User: I have two sequences to learn from. The first is a tetratricopeptide repeat protein from Pontibacterium, possibly one domain of it, and it is the target.
Target: MTAIKLILIFCITTSHASEKGDIRRLSIKEIEPLVPEIIKKAQQGDPDSQLYLSFIYIKGITVKRNFNESLKWYNKAARNNQPEAQYGMGWNHLVGRYGFKKDPKTALSWFHKSAAGGYQKSYSMLGQLYRGLRFPFLKDSEKAYYWYKKSAEEGHYPSKARSEFMVGCYEYFGGGGNPINKSLGREYIERSRASGYKPADRYLLTGDPEVLYHMCFYR
The second is a 68-residue minibinder, the starting parent.
Starting binder: MLKVKMTQRKEYQESDKQYYVFVDLYFENGIFTVFQQPKDSQDDEEALKKVLEIAKDIIDFYEEENGD

Folding the sequences together gives this model.
Amino acid sequence: MTAIKLILIFCITTSHASEKGDIRRLSIKEIEPLVPEIIKKAQQGDPDSQLYLSFIYIKGITVKRNFNESLKWYNKAARNNQPEAQYGMGWNHLVGRYGFKKDPKTALSWFHKSAAGGYQKSYSMLGQLYRGLRFPFLKDSEKAYYWYKKSAEEGHYPSKARSEFMVGCYEYFGGGGNPINKSLGREYIERSRASGYKPADRYLLTGDPEVLYHMCFYR
Amino acid sequence: MLKVKMTQRKEYQESDKQYYVFVDLYFENGIFTVFQQPKDSQDDEEALKKVLEIAKDIIDFYEEENGD
Repeated sequence: MTAIKLILIFCITTSHASEKGDIRRLSIKEIEPLVPEIIKKAQQGDPDSQLYLSFIYIKGITVKRNFNESLKWYNKAARNNQPEAQYGMGWNHLVGRYGFKKDPKTALSWFHKSAAGGYQKSYSMLGQLYRGLRFPFLKDSEKAYYWYKKSAEEGHYPSKARSEFMVGCYEYFGGGGNPINKSLGREYIERSRASGYKPADRYLLTGDPEVLYHMCFYR
Repeated sequence: MLKVKMTQRKEYQESDKQYYVFVDLYFENGIFTVFQQPKDSQDDEEALKKVLEIAKDIIDFYEEENGD
């Protein structure tokens, strides 16, 4: 029972989509016989095996637990184009984790690589960064719209729901390279609420465009 | 609406004979783990402060989109 919960330790960097062959969903007992082949493939440069070897070291599965080895293999996976590891590298540079300096431009570069590999959590992160509330020098409303739109159409809860709201914002008020389309804007905001984004209720309960504008651009 | 639970733990690593400070953040879509490497801090209290500051920053990014 408790062992299954520990398998999810990297869940922010873990896809919710049915990731075929993701060994981290297996029990420790099921992973143990796989470890020699994972090590071999990781040493040969296989990025998914490098990500799994990182997990193996943090859990101590058939090897002594070693957090430094775990970080080392995680970094190798990212540099060998493993999209989930690249998402994690984006976060490492964004918040200064694991000895990295805070560097939002480098973080942006890593999130782009992750998104190019199809890691859907990076879509909403790119939307958020280009929205520019935290880092105004990154602000680019056309790119924010593009990435929020991609997250809204291809992403998973909760990022999908939040991204649907932001698409609604840009459509309703005209922005991110779009003309005003209040009907489509309301449609996306309703999709966002139905997808579980509770803040959408604040607008939907009042119908007040001034409330919506504030929610869209001043949080 | 936004529910983020946080737990902290200290774990001993036999391979380098050092203690590591961990913070686990429990989001709706998974767990985000942060730990301080021993070489980045001169004492355990300072290490915990750094990990908590990073964890706070991650939470703030998550909450920026939720408005709560």
Where do they meet?

Model: On the target's helices and the loops between them. The binder has three strands followed by a helix. Its strands lie near the target's Phe67, flanked by Arg65 and Asn68, while its helix covers Trp91, Leu94 and Val95. Around these greasy patches the target is rich in positive charge: Arg65, Arg97, Lys102, Lys121, Arg131, Arg134 and Arg162. Every structure and every verdict here comes from computed interface predictions; no affinity has been measured.

User: Step one has three edits: glycine in place of Phe27, isoleucine in place of Gln37 and histidine in place of Phe61. Can I order that without worrying about losing predicted binding?

Model: Binder Phe27, in strand 2, has no steady target contact. Gln37, in a loop, hydrogen-bonds to the target's Asn68. Phe61, on the helix, packs against Trp91, Leu94, Val95, Arg134 and Phe135. No, predicted binding drops by a wide margin, and the parent stays. The model settles on no reliable pose, so there are no new contacts to read. One plausible factor is histidine, which is smaller and more polar than the phenylalanine it replaces among greasy residues.

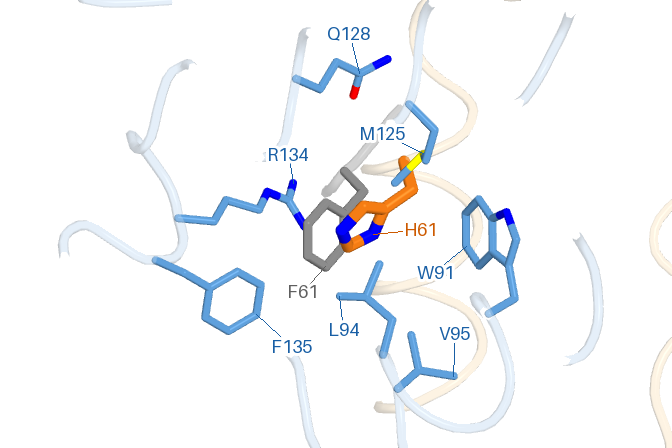
Histidine in place of binder Phe61, with the old side chain in gray, the new one in orange and target residues including Trp91, Leu94, Val95 and Phe135 in blue. Here and below, any dashes link polar atoms that lie close in one sampled model; the text counts only contacts that most of the models share.

User: Step two: methionine in place of Phe27, tyrosine in place of Asp40, leucine in place of Asp57 and arginine in place of Glu64. Is this predicted to undermine what the parent already does well?

Model: Phe27 and Asp40 touch nothing steadily. On the helix, Asp57 forms a salt bridge with the target's Lys102, and Glu64 forms one with Arg134 while also hydrogen-bonding to Gln128. Yes, the prediction is far worse, and the parent is kept. Again no trustworthy pose emerges. The likely trouble is charge: leucine cannot pair with Lys102, and arginine would face Arg134 with a like charge.

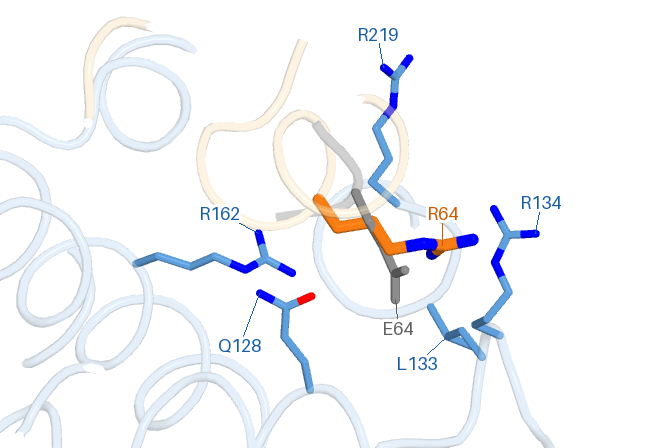
Arginine in place of binder Glu64, near target residues Gln128, Leu133, Arg134 and Arg162.

User: Step three: alanine in place of Ser15 and glutamate in place of Gly30. Is this variant predicted to bind less well than the parent?

Model: Ser15, in a loop, hydrogen-bonds to the target's Asn66. Gly30, in strand 3, only grazes Cys11 and Ile12. No, it is predicted to bind better, so both edits carry forward. Ala15 gives up the hydrogen bond but rests against Lys64 and Asn66. Glu30 hydrogen-bonds to Tyr87 and forms a salt bridge with Lys121. That new charge pairing probably helps, though the two edits were not separated.

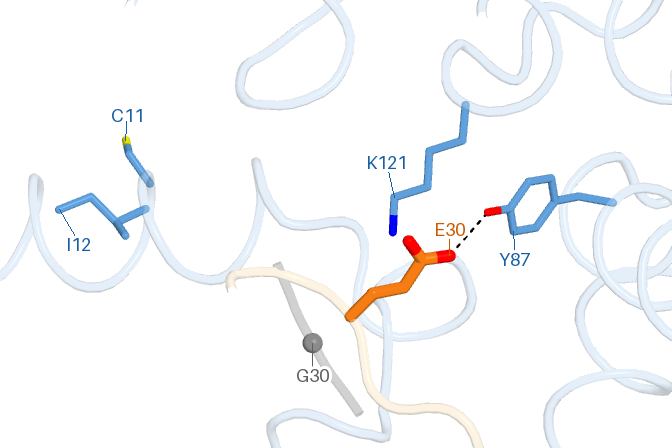
Glutamate in place of binder Gly30, with target residues Cys11, Ile12, Tyr87 and Lys121.

User: Step four: tryptophan in place of Ala15 and glutamine in place of Gly67. True or false: this is predicted to strengthen binding.

Model: Ala15 sits against the target's Lys64 and Asn66; Gly67, near the binder's end, makes only passing contact with Tyr197, Pro199 and Arg202. False; predicted binding gets weaker, and the parent stands. Trp15 now packs on Asn66 and Asn68, while Gln67 still makes only light contact. Nearby, Tyr12 loses its backbone hydrogen bond to Arg65, and Tyr20 loses its packing on Phe67. Perhaps the bulky ring disturbs its neighbors.

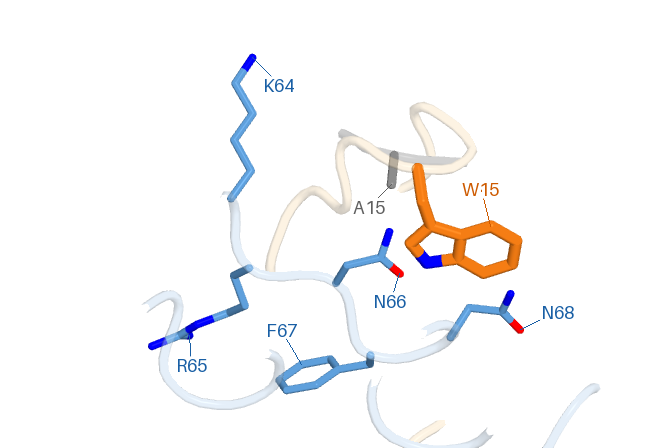
Tryptophan in place of binder Ala15, beside target residues Lys64, Arg65, Asn66, Phe67 and Asn68.

User: Step five: valine in place of Phe22 and tyrosine in place of the binder's Asn66. Is this expected to disrupt binding?

Model: Phe22, in strand 2, packs on the target's Phe67. The binder's Asn66, late in the helix, lightly brushes Arg162, Tyr197 and Pro199. No, the model expects enhanced binding, and both edits join the parent. Val22 still packs on Phe67. Tyr66 settles against Pro158, Ser159 and Arg162 and hydrogen-bonds to Ser159. The larger aromatic surface, with a hydroxyl, is a reasonable explanation, but the edits came as a pair.

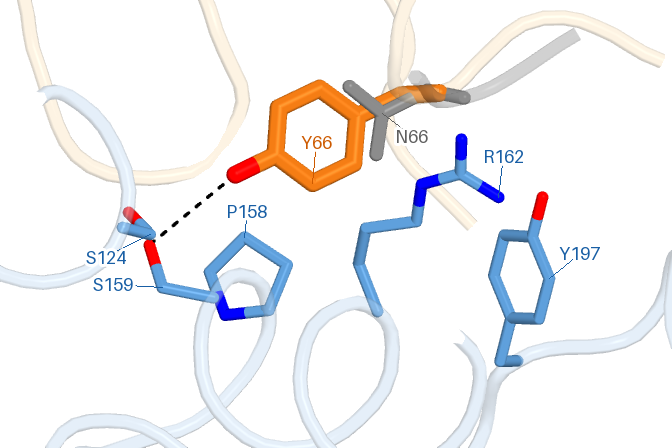
Tyrosine in place of binder Asn66, near target residues Pro158, Ser159, Arg162 and Tyr197.

User: Step six: leucine in place of Glu11 and serine in place of Lys39. On the prediction, keep it or drop it?

Model: Glu11, in strand 1, forms a salt bridge with Arg65. Lys39, in a loop, packs on Ala3. Drop it; predicted binding suffers, and the parent is unchanged. Leu11 packs on Arg65 and Phe67 but cannot pair with the arginine's charge, which may be part of the cost. Ser39 has no steady contact, and hydrogen bonds from Asp16 and Tyr20 to Asn68 also vanish.

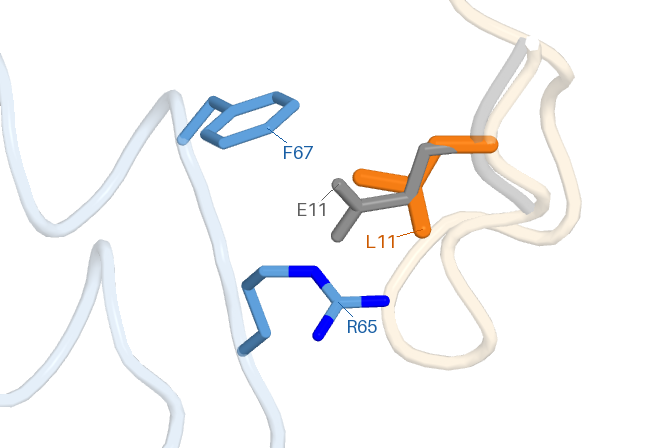
Leucine in place of binder Glu11, with target residues Arg65 and Phe67.

User: Step seven: tryptophan in place of Arg9, proline in place of Glu14 and arginine in place of Lys39. Can I order this one without expecting a loss?

Model: Arg9, in strand 1, sits near Arg65 with the same charge. Glu14 packs on Lys64, and Lys39 on Ala3. No, binding is predicted to fall sharply, so the parent remains. Trp9 hardly meets Arg65, Pro14 holds nothing, and Arg39 moves to Lys5. The whole pose shifts, costing Asp57 its salt bridge with Arg134 and Glu28 its packing on Tyr157. Proline's loss of a negative charge beside Lys64 may contribute, but three edits are tangled here.

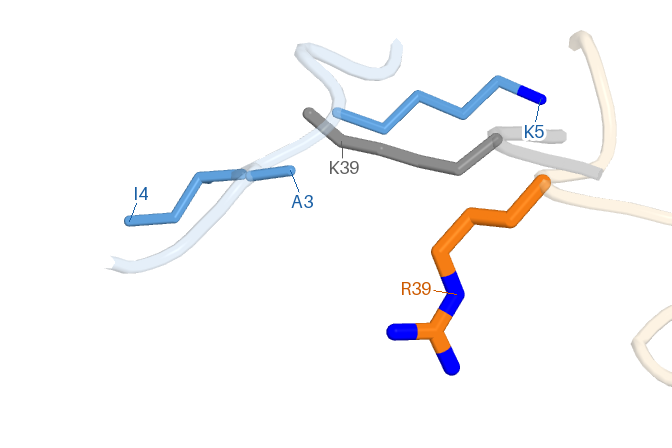
Arginine in place of binder Lys39, near target residues Ala3, Ile4 and Lys5.

User: Step eight: arginine in place of Glu11 and serine in place of Gln36. Is that predicted to undermine the parent's strengths?

Model: Glu11 has its salt bridge with Arg65, while Gln36, in strand 3, just grazes Leu6 and Ile7. No, it keeps pace: the predicted result is about the same, and the parent is retained. Arg11 packs on Arg65 despite the matching charge, and Ser36 makes no steady contact. Glu64 also loses its salt bridge with Arg134. On charge alone I would expect a penalty, so the contacts don't explain this result.

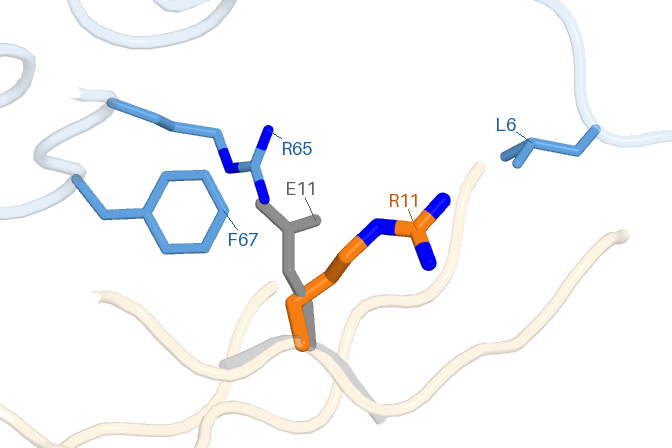
Arginine in place of binder Glu11, with target residues Leu6, Arg65 and Phe67.

User: Step nine: valine in place of Ile54 and methionine in place of the binder's Ile58. Is this predicted to bind less well than the parent?

Model: Both lie on the helix. Ile54 packs on Ile7 and Val95, and the binder's Ile58 packs on Trp91 and Val95. Yes, less well, according to the prediction; the parent stays. Yet Val54 keeps Val95 and adds Ile9 and Arg97, while Met58 keeps both its partners. The losses lie elsewhere, including Glu28's packing on Tyr157 and Asn29's backbone hydrogen bond to Lys121. The contacts at the edited positions don't account for the drop.

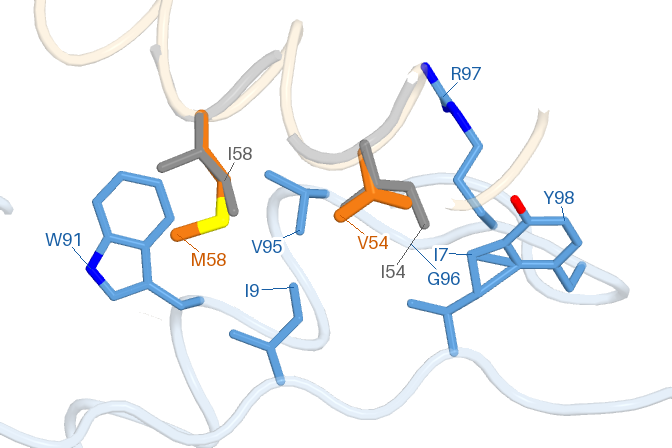
Valine in place of binder Ile54 and methionine in place of binder Ile58, around target residues Trp91, Val95 and Arg97.

User: Step ten: phenylalanine in place of Gln37, asparagine in place of Phe61 and glutamine in place of Glu63. True or false: the model sees stronger binding.

Model: Gln37 and Glu63 make only faint contacts, with Leu6 and Asn68 and with Arg219 respectively. Phe61 is busier, packing on Trp91, Leu94, Met125, Leu129 and Phe135, among others. False; the predicted binding is far weaker, and the parent holds. No dependable pose results. Small, polar asparagine is a poor match for that greasy pocket, which is a likely factor though not an isolated one.

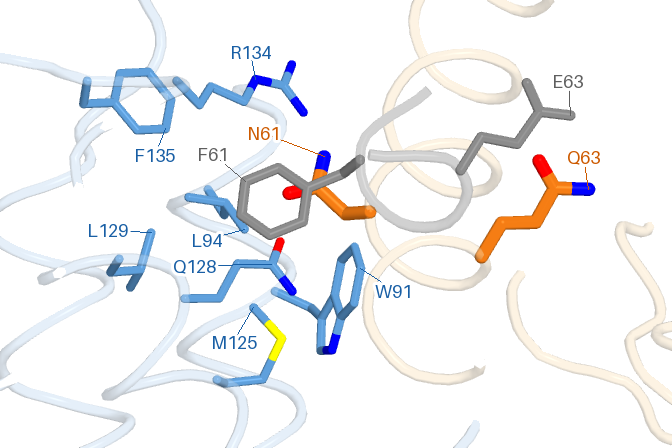
Asparagine in place of binder Phe61 and glutamine in place of binder Glu63, near target residues Trp91, Leu94, Met125, Leu129 and Phe135.

User: Step eleven: asparagine in place of Glu14, alanine in place of Phe35, arginine in place of Glu46 and valine in place of the binder's Ile58. Is this expected to disrupt binding?

Model: Glu14 packs on Lys64. Phe35, in strand 3, packs on Leu8 and Phe67. Glu46 touches nothing steadily, and the binder's Ile58 packs on Trp91 and Val95. Yes, disruption is predicted, and the parent is kept. Asn14 scarcely meets Lys64, Ala35 loses all steady contact, Arg46 only skims Ile4, and Val58 keeps Trp91 but not Val95. Lost greasy surface, especially at position 35, is the probable theme.

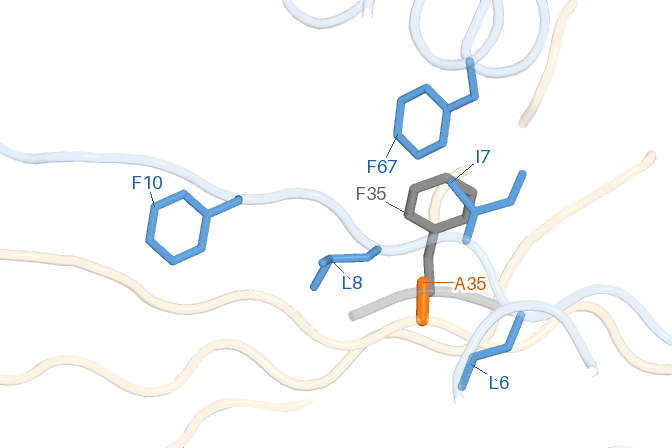
Alanine in place of binder Phe35, near target residues Leu6, Ile7, Leu8, Phe10 and Phe67.

User: Step twelve: leucine in place of Gln13 and leucine in place of Glu30. Keep or drop, going by the prediction?

Model: Gln13, in strand 1, packs on Arg65, Asn66 and Phe67, and its side chain hydrogen-bonds to Phe67's backbone. Glu30 hydrogen-bonds to Tyr87 and packs on it. Drop it; predicted binding suffers badly, and the parent stays. Leu13 still packs on Arg65 and Phe67, but Leu30 has swapped Tyr87 for Thr14. Leucine's side chain cannot hydrogen-bond, so both positions lose that ability, a likely reason for the fall.

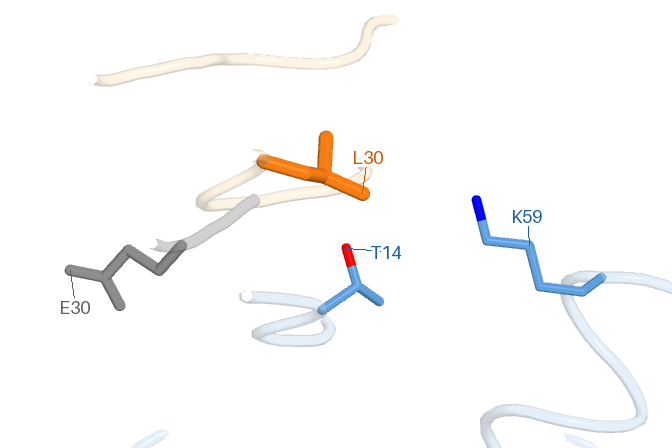
Leucine in place of binder Glu30, with the old binder laid onto the new pose and target residues Thr14 and Lys59 shown.

User: Step thirteen: aspartate in place of Asn29, lysine in place of Tyr62 and leucine in place of Glu65. Can I order it without worrying about losing predicted binding?

Model: Asn29, in a loop, makes backbone hydrogen bonds to Thr13 and Lys121 and packs on Pro158. On the helix, Tyr62 packs on Trp91, and Glu65 packs on Gln128 and hydrogen-bonds to Tyr148. Yes, binding is predicted to improve, and all three edits carry forward. Asp29 adds a salt bridge with Lys121, Lys62 stays on Trp91, and Leu65 now packs on Ser124, Met125 and Gln128. Better-matched charge at 29 and greasy contact at 65 may both help; their shares are unknown.

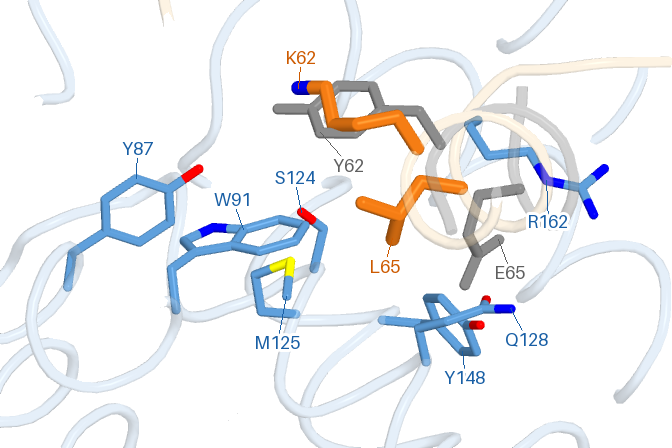
Leucine in place of binder Glu65 and lysine in place of binder Tyr62, with target residues Trp91, Ser124, Met125, Gln128 and Tyr148.

User: Step fourteen: aspartate in place of Gln13 and isoleucine in place of Phe61. Does the model say this undermines the parent?

Model: Gln13 packs on Phe67 and hydrogen-bonds to its backbone. Phe61 packs on Trp91, Leu94, Met125, Gln128, Leu129 and Arg134. No, it is predicted to keep pace, about equal, so the parent is not replaced. Asp13 preserves both of Gln13's interactions. Ile61 keeps Trp91, Leu94 and Arg134 and gains a backbone hydrogen bond to Gln128, as the pose shifts. Isoleucine is smaller but still greasy, which may be why the swap is tolerated.

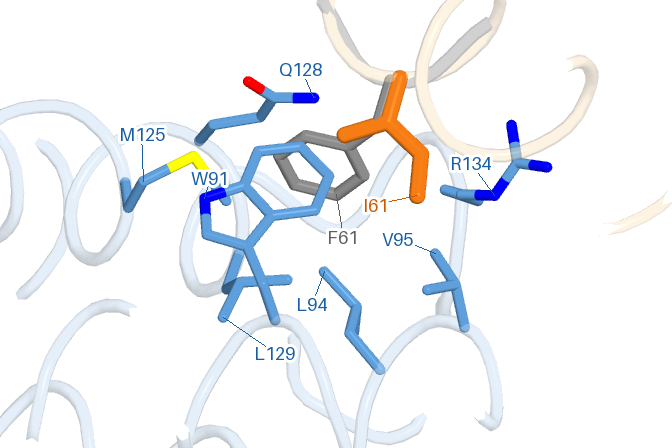
Isoleucine in place of binder Phe61, near target residues Trp91, Leu94, Met125, Leu129 and Arg134.

User: Step fifteen repeats those two edits, aspartate in place of Gln13 and isoleucine in place of Phe61, and adds valine in place of Ser41 and lysine in place of Glu63. Is this predicted to bind less well than the parent?

Model: Gln13 and Phe61 start with the contacts just described; Ser41, in a loop, and Glu63, on the helix, have no steady ones. No, it is predicted to bind better, and all four edits are carried forward. Asp13 and Ile61 behave much as before, with Asp13 also reaching Asn66, and Tyr12 regains its backbone hydrogen bond to Arg65. Val41 and Lys63 still touch nothing steadily. Set against the previous step, the gain seems to need that added pair, but the contacts don't show why.

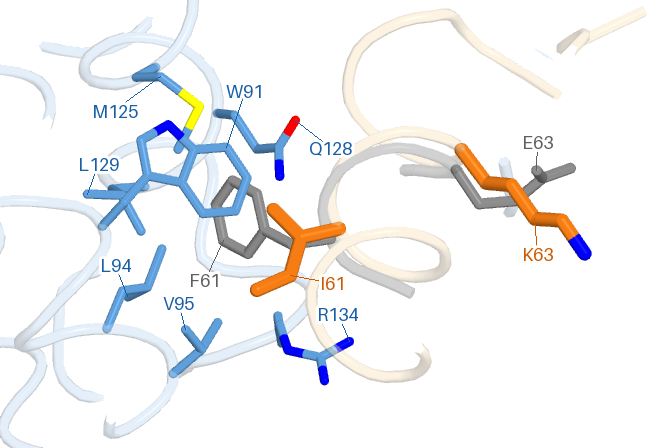
Isoleucine in place of binder Phe61 and lysine in place of binder Glu63, with target residues Trp91, Leu94, Gln128 and Arg134.

User: So which design finishes on top?

Model: The one from step fifteen, predicted to be far better than the starting binder. Whether it really binds is unknown.
Final binder: MLKVKMTQRKEYDEADKQYYVVVDLYFEDEIFTVFQQPKDVQDDEEALKKVLEIAKDIIDIKKELYGD

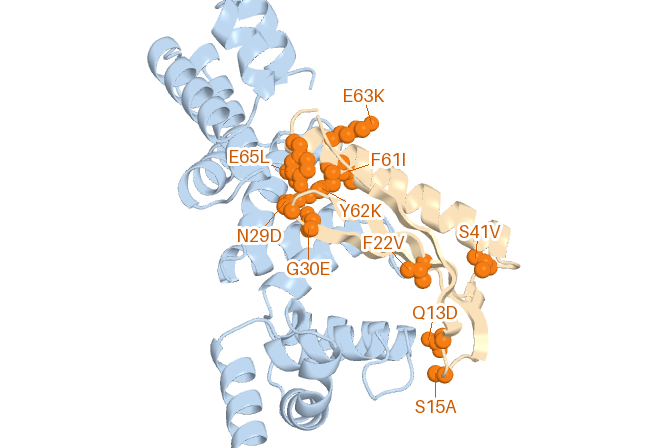
The whole final complex, with the target in pale blue, the binder in pale orange and the side chains that differ from the start as orange spheres.

User: What does this target want from a binder?

Model: The predictions favor greasy side chains over its greasy patches. On the binder's helix, Ile54, Ile58 and Ile61 cover Trp91, Leu94 and Val95, and Leu65 reaches Met125. Position 61 accepts phenylalanine or isoleucine, while the steps bringing histidine or asparagine there are predicted to fail badly. Over the target's Phe67, Val22 and Phe35 do the packing, and the step that cuts Phe35 to alanine loses ground.

Around those patches, they favor negative or hydrogen-bonding side chains: Asp13 beside Phe67's backbone, Asp29 and Glu30 near Lys121 and Tyr87, Asp57 by Lys102. Tyr66 suits the Pro158 edge. Position 11 is less clear: glutamate pairs with Arg65, the step with leucine is worse, yet the one with arginine breaks even.

What to avoid, on these predictions, is polar residues in the Trp91 pocket at position 61, leucine at 13 and 30 together, and a bulky tryptophan at 15, where alanine fits. Stripping negative charge from 57 and 64 also looks risky. Most of these edits traveled in groups, so treat each lesson as a lead to test singly.